# Tuning a helical minibinder against ribosomal protein uS17

The starting design is a 90-residue minibinder that lays two helices against small ribosomal subunit protein uS17 from Planctomycetota.

Target: MAEKTTSSTNDAIQSTQVGVVESDTRDKTRKVVIRWSVKHPKYGKYMRRRTVLHVHDEGNESRNGDTVEIIQCRPISKTKRWKLVRVVRKGTSVEAIQA

Starting design: SPEEEMHIGIFNNKMKTLGSFGKEILARARQKDYKEAASALADFMDLAQSTEESTRIGFRGNPEALRKLLRRLYRLKREVLRRYAEILSQ

Co-folded model of the target and the binder:
Amino acid sequence: MAEKTTSSTNDAIQSTQVGVVESDTRDKTRKVVIRWSVKHPKYGKYMRRRTVLHVHDEGNESRNGDTVEIIQCRPISKTKRWKLVRVVRKGTSVEAIQA
Amino acid sequence: SPEEEMHIGIFNNKMKTLGSFGKEILARARQKDYKEAASALADFMDLAQSTEESTRIGFRGNPEALRKLLRRLYRLKREVLRRYAEILSQ
Repeated sequence: MAEKTTSSTNDAIQSTQVGVVESDTRDKTRKVVIRWSVKHPKYGKYMRRRTVLHVHDEGNESRNGDTVEIIQCRPISKTKRWKLVRVVRKGTSVEAIQA
Repeated sequence: SPEEEMHIGIFNNKMKTLGSFGKEILARARQKDYKEAASALADFMDLAQSTEESTRIGFRGNPEALRKLLRRLYRLKREVLRRYAEILSQ
């Protein structure tokens, strides 16, 4: 039996967002970009939105290119209001694929 | 309602990510990188299951909206698997 905790953690998962790590150079801090499309309320066209968040990664588990789940939390600092929940998929950079 | 709008936004964010995983599955399969295609497929199915579970919770009080959102998710899953099978059969 796989130890998947998807149903027992629904409170945290219900509020999570998914994004891609674009920078992992800082200790315990990741730059994560969330991309989505929203319908413009006035013009009706879908607009692409790109949101940059600074995410706390206590264990340095995520790397540049990874797809991650994040959750908003009470502010750890004035600029860090997000925590890493898990790495959803490890990224493979285009350069790594070509090797 | 504001709560429904938030949950729709969360769903759409996850659908966009699932679409990206689907594109990777197909690209890897075309490159004959079957190990990575299978890995991407496993992650796709896991996120899809998590998305379904969170959507059922978030739309518990609106079964019509829930049904429409789940139909979009199931259609994406079927389309990715169908296209993947087509590539493998070539």

On binder helix 1, Asn13, Lys14 and Thr17 gather around target Val18, while Phe21 rests on target Thr67, Val88 and Arg89. Binder Glu24, Glu36 and Asp43 form salt bridges with that same arginine, and binder Asp46 pairs with target Arg86. All structures and binding changes here are computed, not measured in the lab.

Each step mutates the binder and is compared with the working design, meaning the best so far.

## Step 1: R28I and E53H

Neither Arg28 in helix 1 nor Glu53 in helix 2 holds a steady target contact. Placed in the starting design, R28I and E53H shift predicted binding unfavorably. No reliable pose emerges, and the contacts don't explain why.

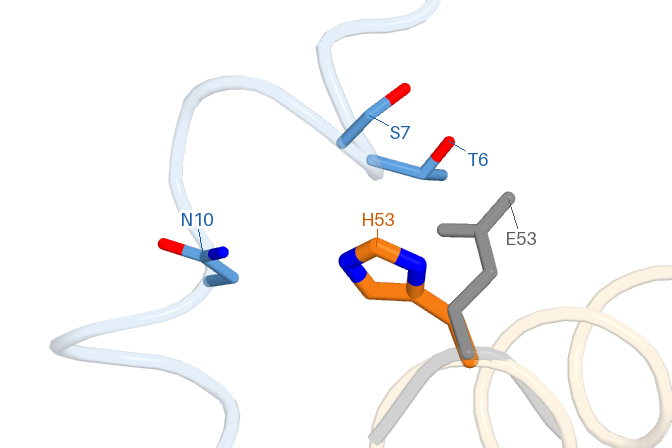
E53H overlaid on the earlier pose near target Thr6, Ser7 and Asn10, with the old side chain gray, the new one orange and target residues blue. The close-ups each come from a single predicted structure, whose polar contacts are dashed; a bond that most other predictions lack is treated as absent in the text.

## Step 2: I10M

Binder Ile10 grazes target Thr16 and Gln17. For predicted binding, I10M is essentially inconsequential. Methionine settles against target Gln17 but apparently adds little, so Ile10 stays.

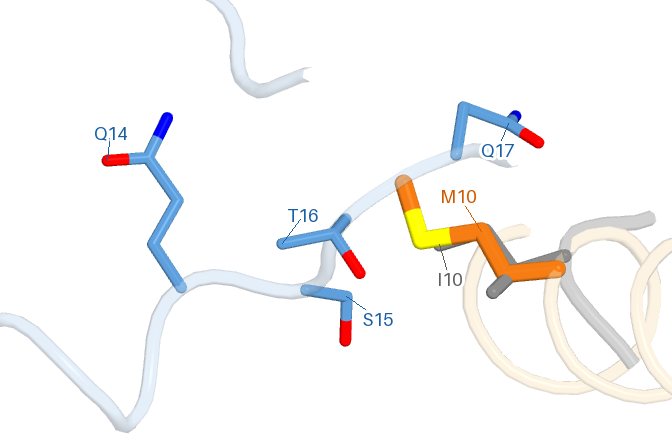
I10M beside target Gln14, Ser15, Thr16 and Gln17.

## Step 3: T17V and E53R

Binder Thr17 sits on target Val18, while Glu53 has no steady partner. With T17V and E53R, predicted binding is higher, and both enter the working design. Val17 keeps the contact, plausibly as a better nonpolar match. Arg53 finds no lasting partner, though neither mutation is tested alone.

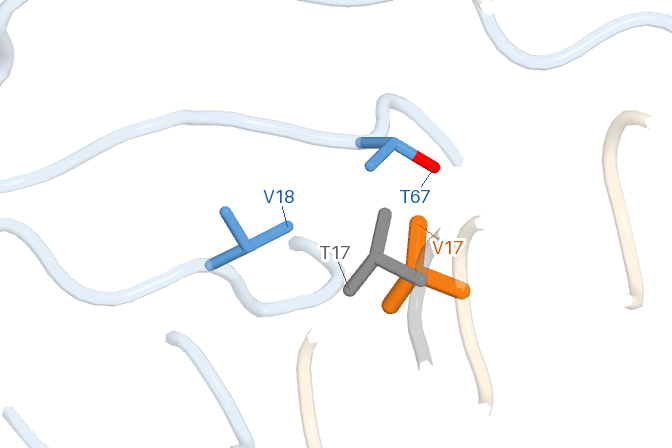
T17V beside target Val18 and Thr67.

## Step 4: S50T and S54A

In helix 2, Ser50 hydrogen-bonds to target Glu69, and Ser54 makes no stable contact. S50T and S54A shift modelled binding favorably, and both are kept. Thr50 gives up the bond and brushes target Arg86, while Ala54 meets target Gln14. Added packing and alanine's preference for helices may outweigh the lost bond.

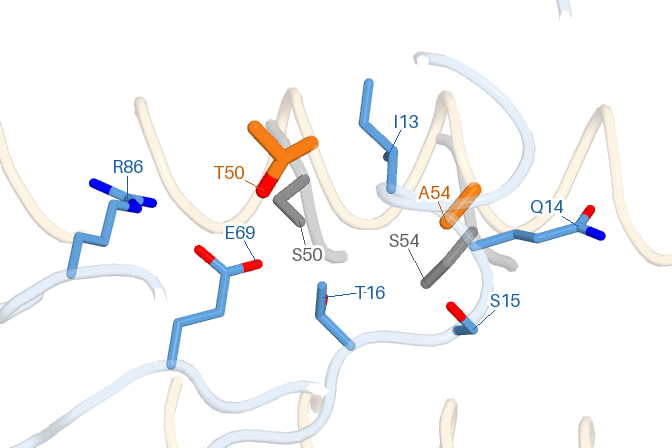
S50T and S54A with target Ile13, Gln14, Glu69 and Arg86.

## Step 5: G9A and N13F

Binder Gly9 skims target Trp36. Binder Asn13 hydrogen-bonds to the target's Val18 backbone and leans on its Ile34 and Trp36. For predicted binding, G9A with N13F is very harmful, leaving no dependable pose. Phenylalanine cannot make that side-chain bond, and either larger residue might crowd the site.

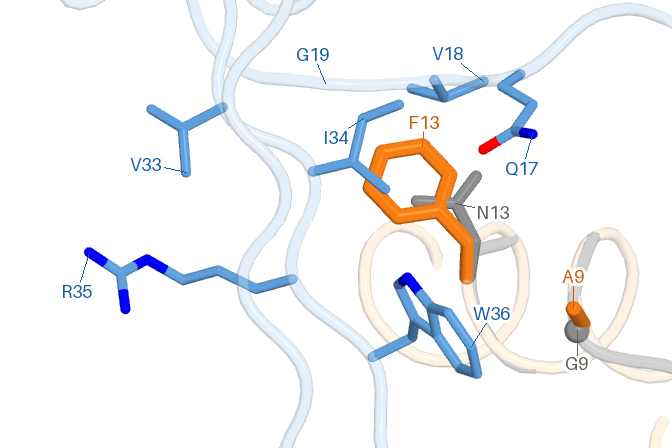
N13F and G9A overlaid on the earlier pose near target Val18, Ile34 and Trp36.

## Step 6: K16Y

Lys16 in helix 1 lies against target Arg35. With K16Y, predicted binding is much higher, and the mutation joins the working design.

Tyr16 reaches target Arg35, Trp36 and Arg48. An aromatic ring probably suits these flat side chains, and it removes a positive charge from beside two arginines. Elsewhere, binder Lys14 gains a hydrogen bond to the target's Ile13 backbone, while binder Ile10 and Asn13 let go of target Gln17 and Trp36, respectively.

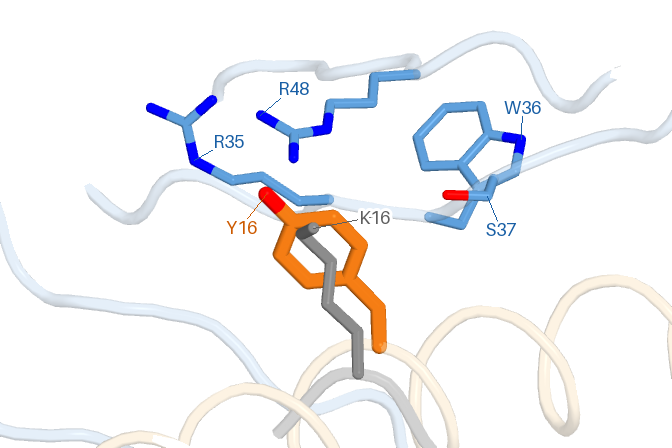
K16Y among target Arg35, Trp36, Ser37 and Arg48.

## Step 7: F21G and D43Q

Binder Phe21 covers target Thr67, Val88 and Arg89, and binder Asp43 pairs with that arginine. In the working design, F21G and D43Q shift predicted binding sharply for the worse. The binder can't be placed confidently, probably because a packing ring and a complementary charge vanish together.

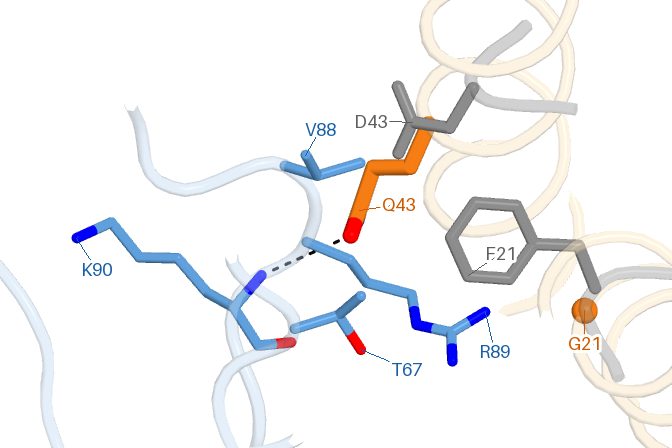
D43Q and F21G with target Thr67, Val88 and Arg89.

## Step 8: N12V and Y16P

Binder Asn12 lightly touches target Trp36 and Ser37, while Tyr16 spans target Arg35, Trp36 and Arg48. N12V with Y16P is predicted to be very harmful. Val12 packs against Asn12's former neighbors, but Pro16 holds nothing steadily, and several other contacts go. Proline removes the ring and likely distorts helix 1.

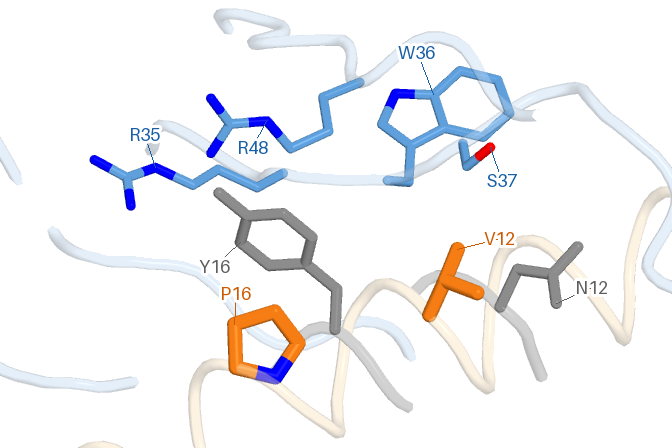
Y16P and N12V near target Arg35, Trp36, Ser37 and Arg48.

## Step 9: Y34P

Binder Tyr34, in helix 2, has no persistent target contact. For Y34P, computed binding is far lower, with no trustworthy pose. The damage is presumably indirect: proline lacks a backbone NH and may unsettle the helix that presents the binder's acidic residues.

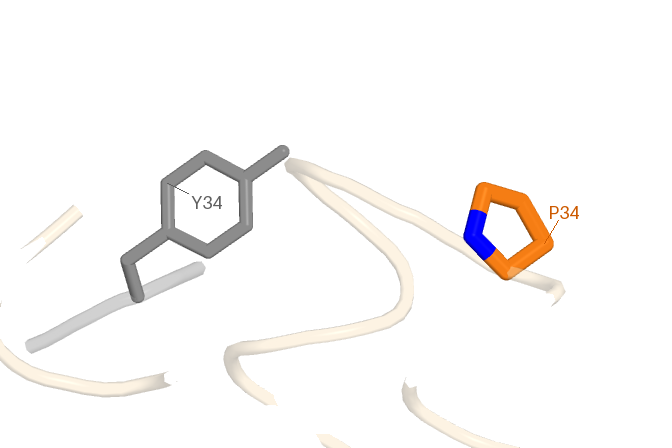
Y34P overlaid on the earlier pose, with no target residue close enough to draw.

## Step 10: F21A

F21A removes only the ring lying on target Thr67, Val88 and Arg89. It shifts predicted binding unfavorably. Ala21 makes no steady contact, which suggests that this patch needs a side chain large enough to reach it.

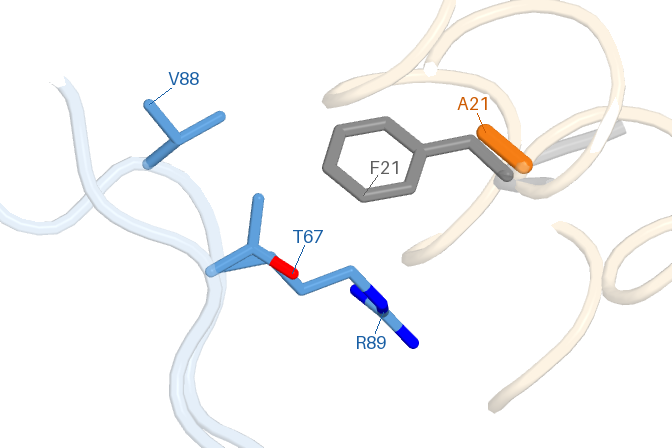
F21A opposite target Thr67, Val88 and Arg89.

## Step 11: A40E and D46E

Binder Ala40 just reaches target Arg89, and Asp46 forms a salt bridge with target Arg86. For modelled binding, A40E with D46E is very damaging. Glu40 lies against target Arg89, but binder Ser39 loses its hydrogen bonds there, and Glu46 only grazes target Arg86. Placement of the acids seems to matter more than total charge.

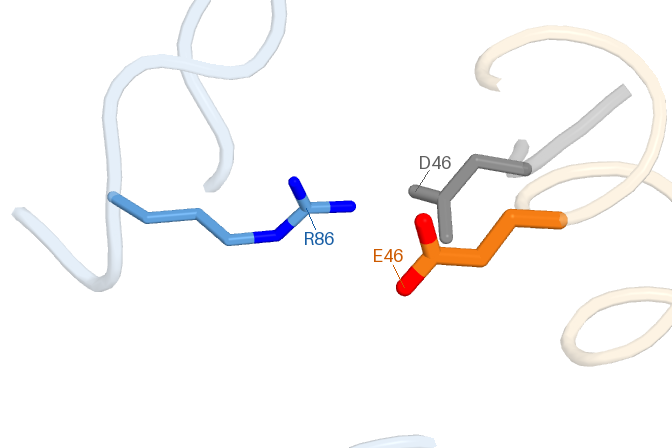
D46E beside target Arg86.

## Step 12: N13F and K14Y

Binder Asn13 now bonds to the target backbone at Val18 and Arg35. Binder Lys14 bonds to target Ile13 and Thr16 and rests on Val18. With N13F and K14Y, predicted binding is far lower and the pose is uncertain. The rings probably cannot reproduce this polar network.

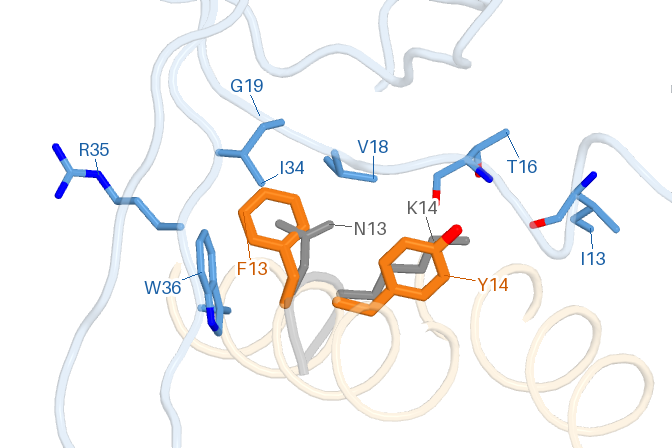
N13F and K14Y overlaid on the earlier pose near target Ile13, Thr16, Val18 and Arg35.

## Step 13: D43F and A54S

Binder Asp43 pairs with target Arg89, and Ala54 sits on target Ile13 and Gln14. D43F and A54S push predicted binding strongly downward. Phe43 contacts target Val88 and Arg89 while binder Phe21 loses Val88, and Ser54 retains only target Gln14. The new ring may be a poor trade for a salt bridge.

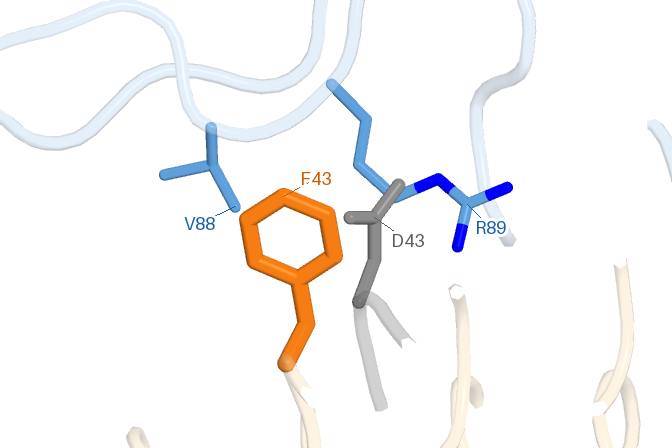
D43F beside target Val88 and Arg89.

## Step 14: N13V and V17H

Binder Asn13 bonds to the target backbone, and Val17 touches target Val18. N13V with V17H is very detrimental to computed binding. The pose shifts, with Val13 against target Gln17, Ile34 and Trp36, His17 on target Val18, and Tyr16 off target Trp36. Nonpolar contact apparently doesn't replace the asparagine's bonds, though histidine may share the blame.

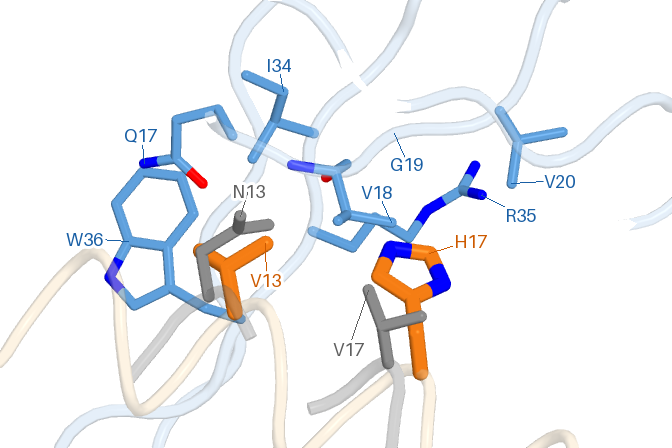
N13V and V17H with target Gln17, Val18, Ile34 and Trp36.

## Step 15: E36L and D43H

Binder Glu36 and Asp43 both form salt bridges with target Arg89. For E36L with D43H, expected binding is much lower. Leu36 disengages, His43 merely packs against the arginine, and binder Ser39 loses its backbone bond to it. Lost charge pairing is the likely cause.

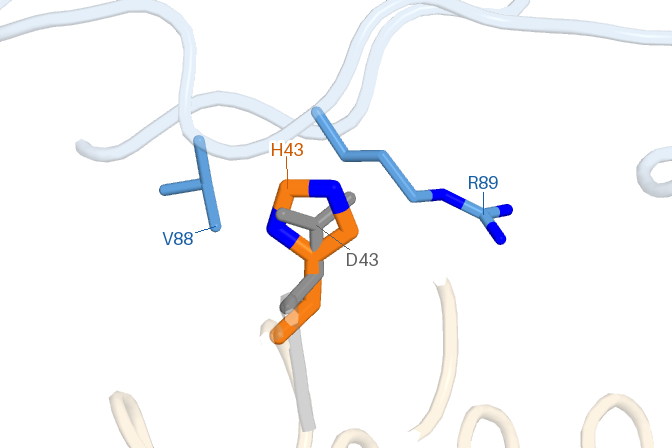
D43H beside target Val88 and Arg89.

## Step 16: K14G and F21D

Binder Lys14 bonds to target Ile13 and Thr16, while Phe21 covers the patch around target Val88. K14G and F21D move predicted binding steeply down, and no convincing pose remains. Glycine has no side chain to offer, and aspartate probably suits the partly nonpolar patch poorly.

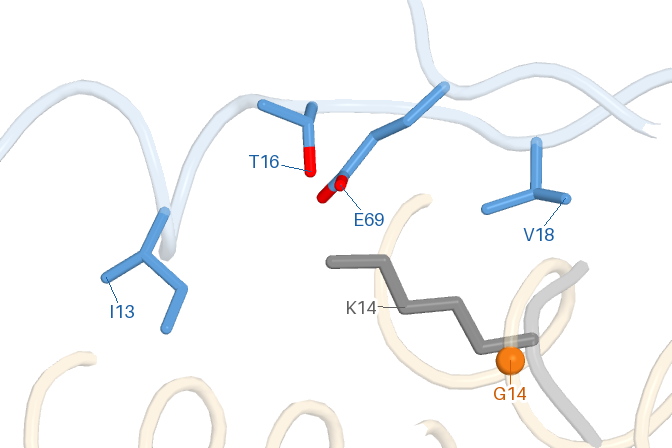
K14G overlaid on the earlier pose near target Ile13, Thr16, Val18 and Glu69.

## Step 17: N13Y and K23W

Binder Asn13 holds the target backbone, and Lys23 sits near the like-charged target Arg48. For predicted binding, N13Y with K23W is very harmful, and the pose is unresolved. Any relief of repulsion seems outweighed, perhaps by the loss of the small amide.

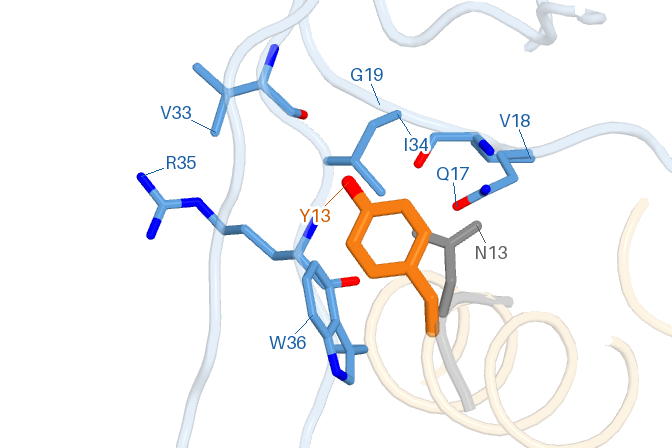
N13Y overlaid on the earlier pose near target Val18, Ile34, Arg35 and Trp36.

## Step 18: D46F and G58L

Binder Asp46 pairs with target Arg86, and Gly58 skims target Gln14. With D46F and G58L, modelled binding is about steady, so neither is kept.

Phe46 rests on target Arg86, and Leu58 on target Asp11 and Gln14. Binder Ile57 reaches target Asn10, and binder Arg60 pairs with target Asp11. These gains may offset the lost salt bridge and lost contacts at target Ile13 and Gln14.

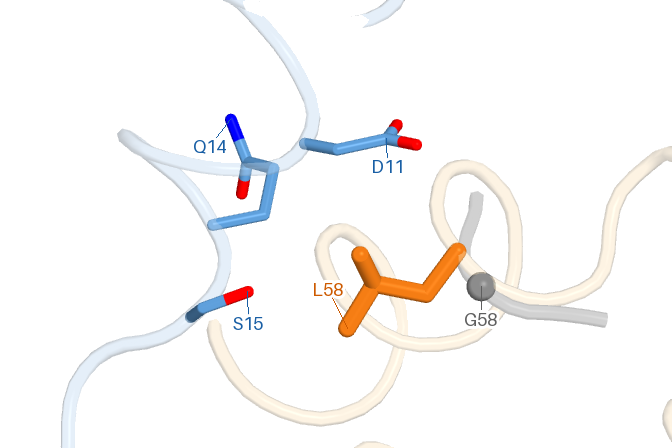
G58L near target Asp11, Gln14 and Ser15.

## Step 19: Y16E and V17W

Binder Tyr16 lies across target Arg35, Trp36 and Arg48, with Val17 on target Val18. Y16E and V17W shift predicted binding very unfavorably. Glu16 hydrogen-bonds to target Ser37, and Trp17 spreads over target Val18, Val20 and Thr67. Binder Lys14 trades its bond to the target's Thr16 backbone for a salt bridge with target Glu69. These additions probably cannot repay the tyrosine's packing.

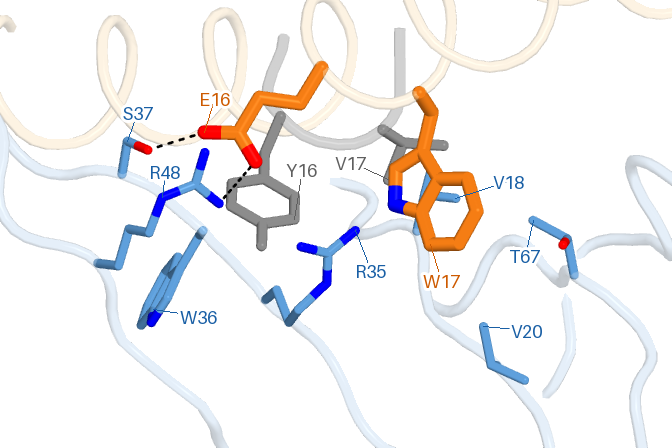
Y16E and V17W with target Val18, Val20, Arg35, Ser37 and Thr67.

## The resulting design

The best design comes from step 6 and carries K16Y, T17V, S50T, E53R and S54A. Its modelled interface is confident, and its predicted binding is far better than the start's.

Final design: SPEEEMHIGIFNNKMYVLGSFGKEILARARQKDYKEAASALADFMDLAQTTERATRIGFRGNPEALRKLLRRLYRLKREVLRRYAEILSQ

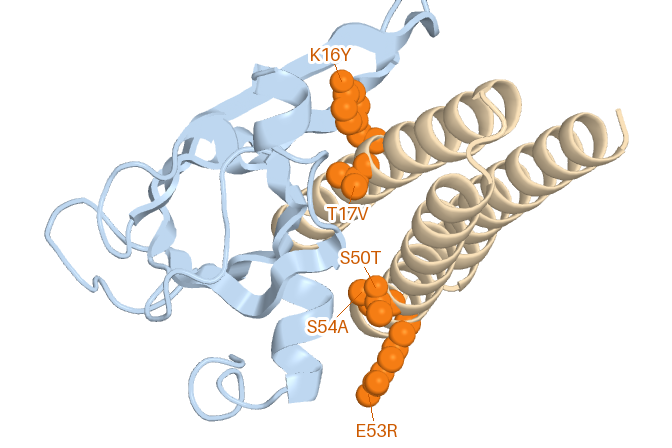
The final complex, with the target pale blue, the binder pale orange and side chains that differ from the start as orange spheres.

## What this target wants

On binder helix 1, the predictions favor tyrosine at 16, against target Arg35, Trp36 and Arg48, and a large hydrophobic residue such as phenylalanine at 21. Single mutations support both. Paired mutations suggest keeping Asn13 and Lys14 for hydrogen bonds to the target backbone, with a compact valine at 17.

On helix 2, they favor Glu36, Ser39 and Asp43 around target Arg89, plus Thr50 and Ala54 near target Ile13. Binder Asp46 appears more negotiable, at least when contacts are added elsewhere.

They argue against prolines in these helices, aromatic or nonpolar replacements for binder Asn13, and stripping the acids around target Arg89. Extra packing tends not to help when it costs an existing hydrogen bond to the target backbone.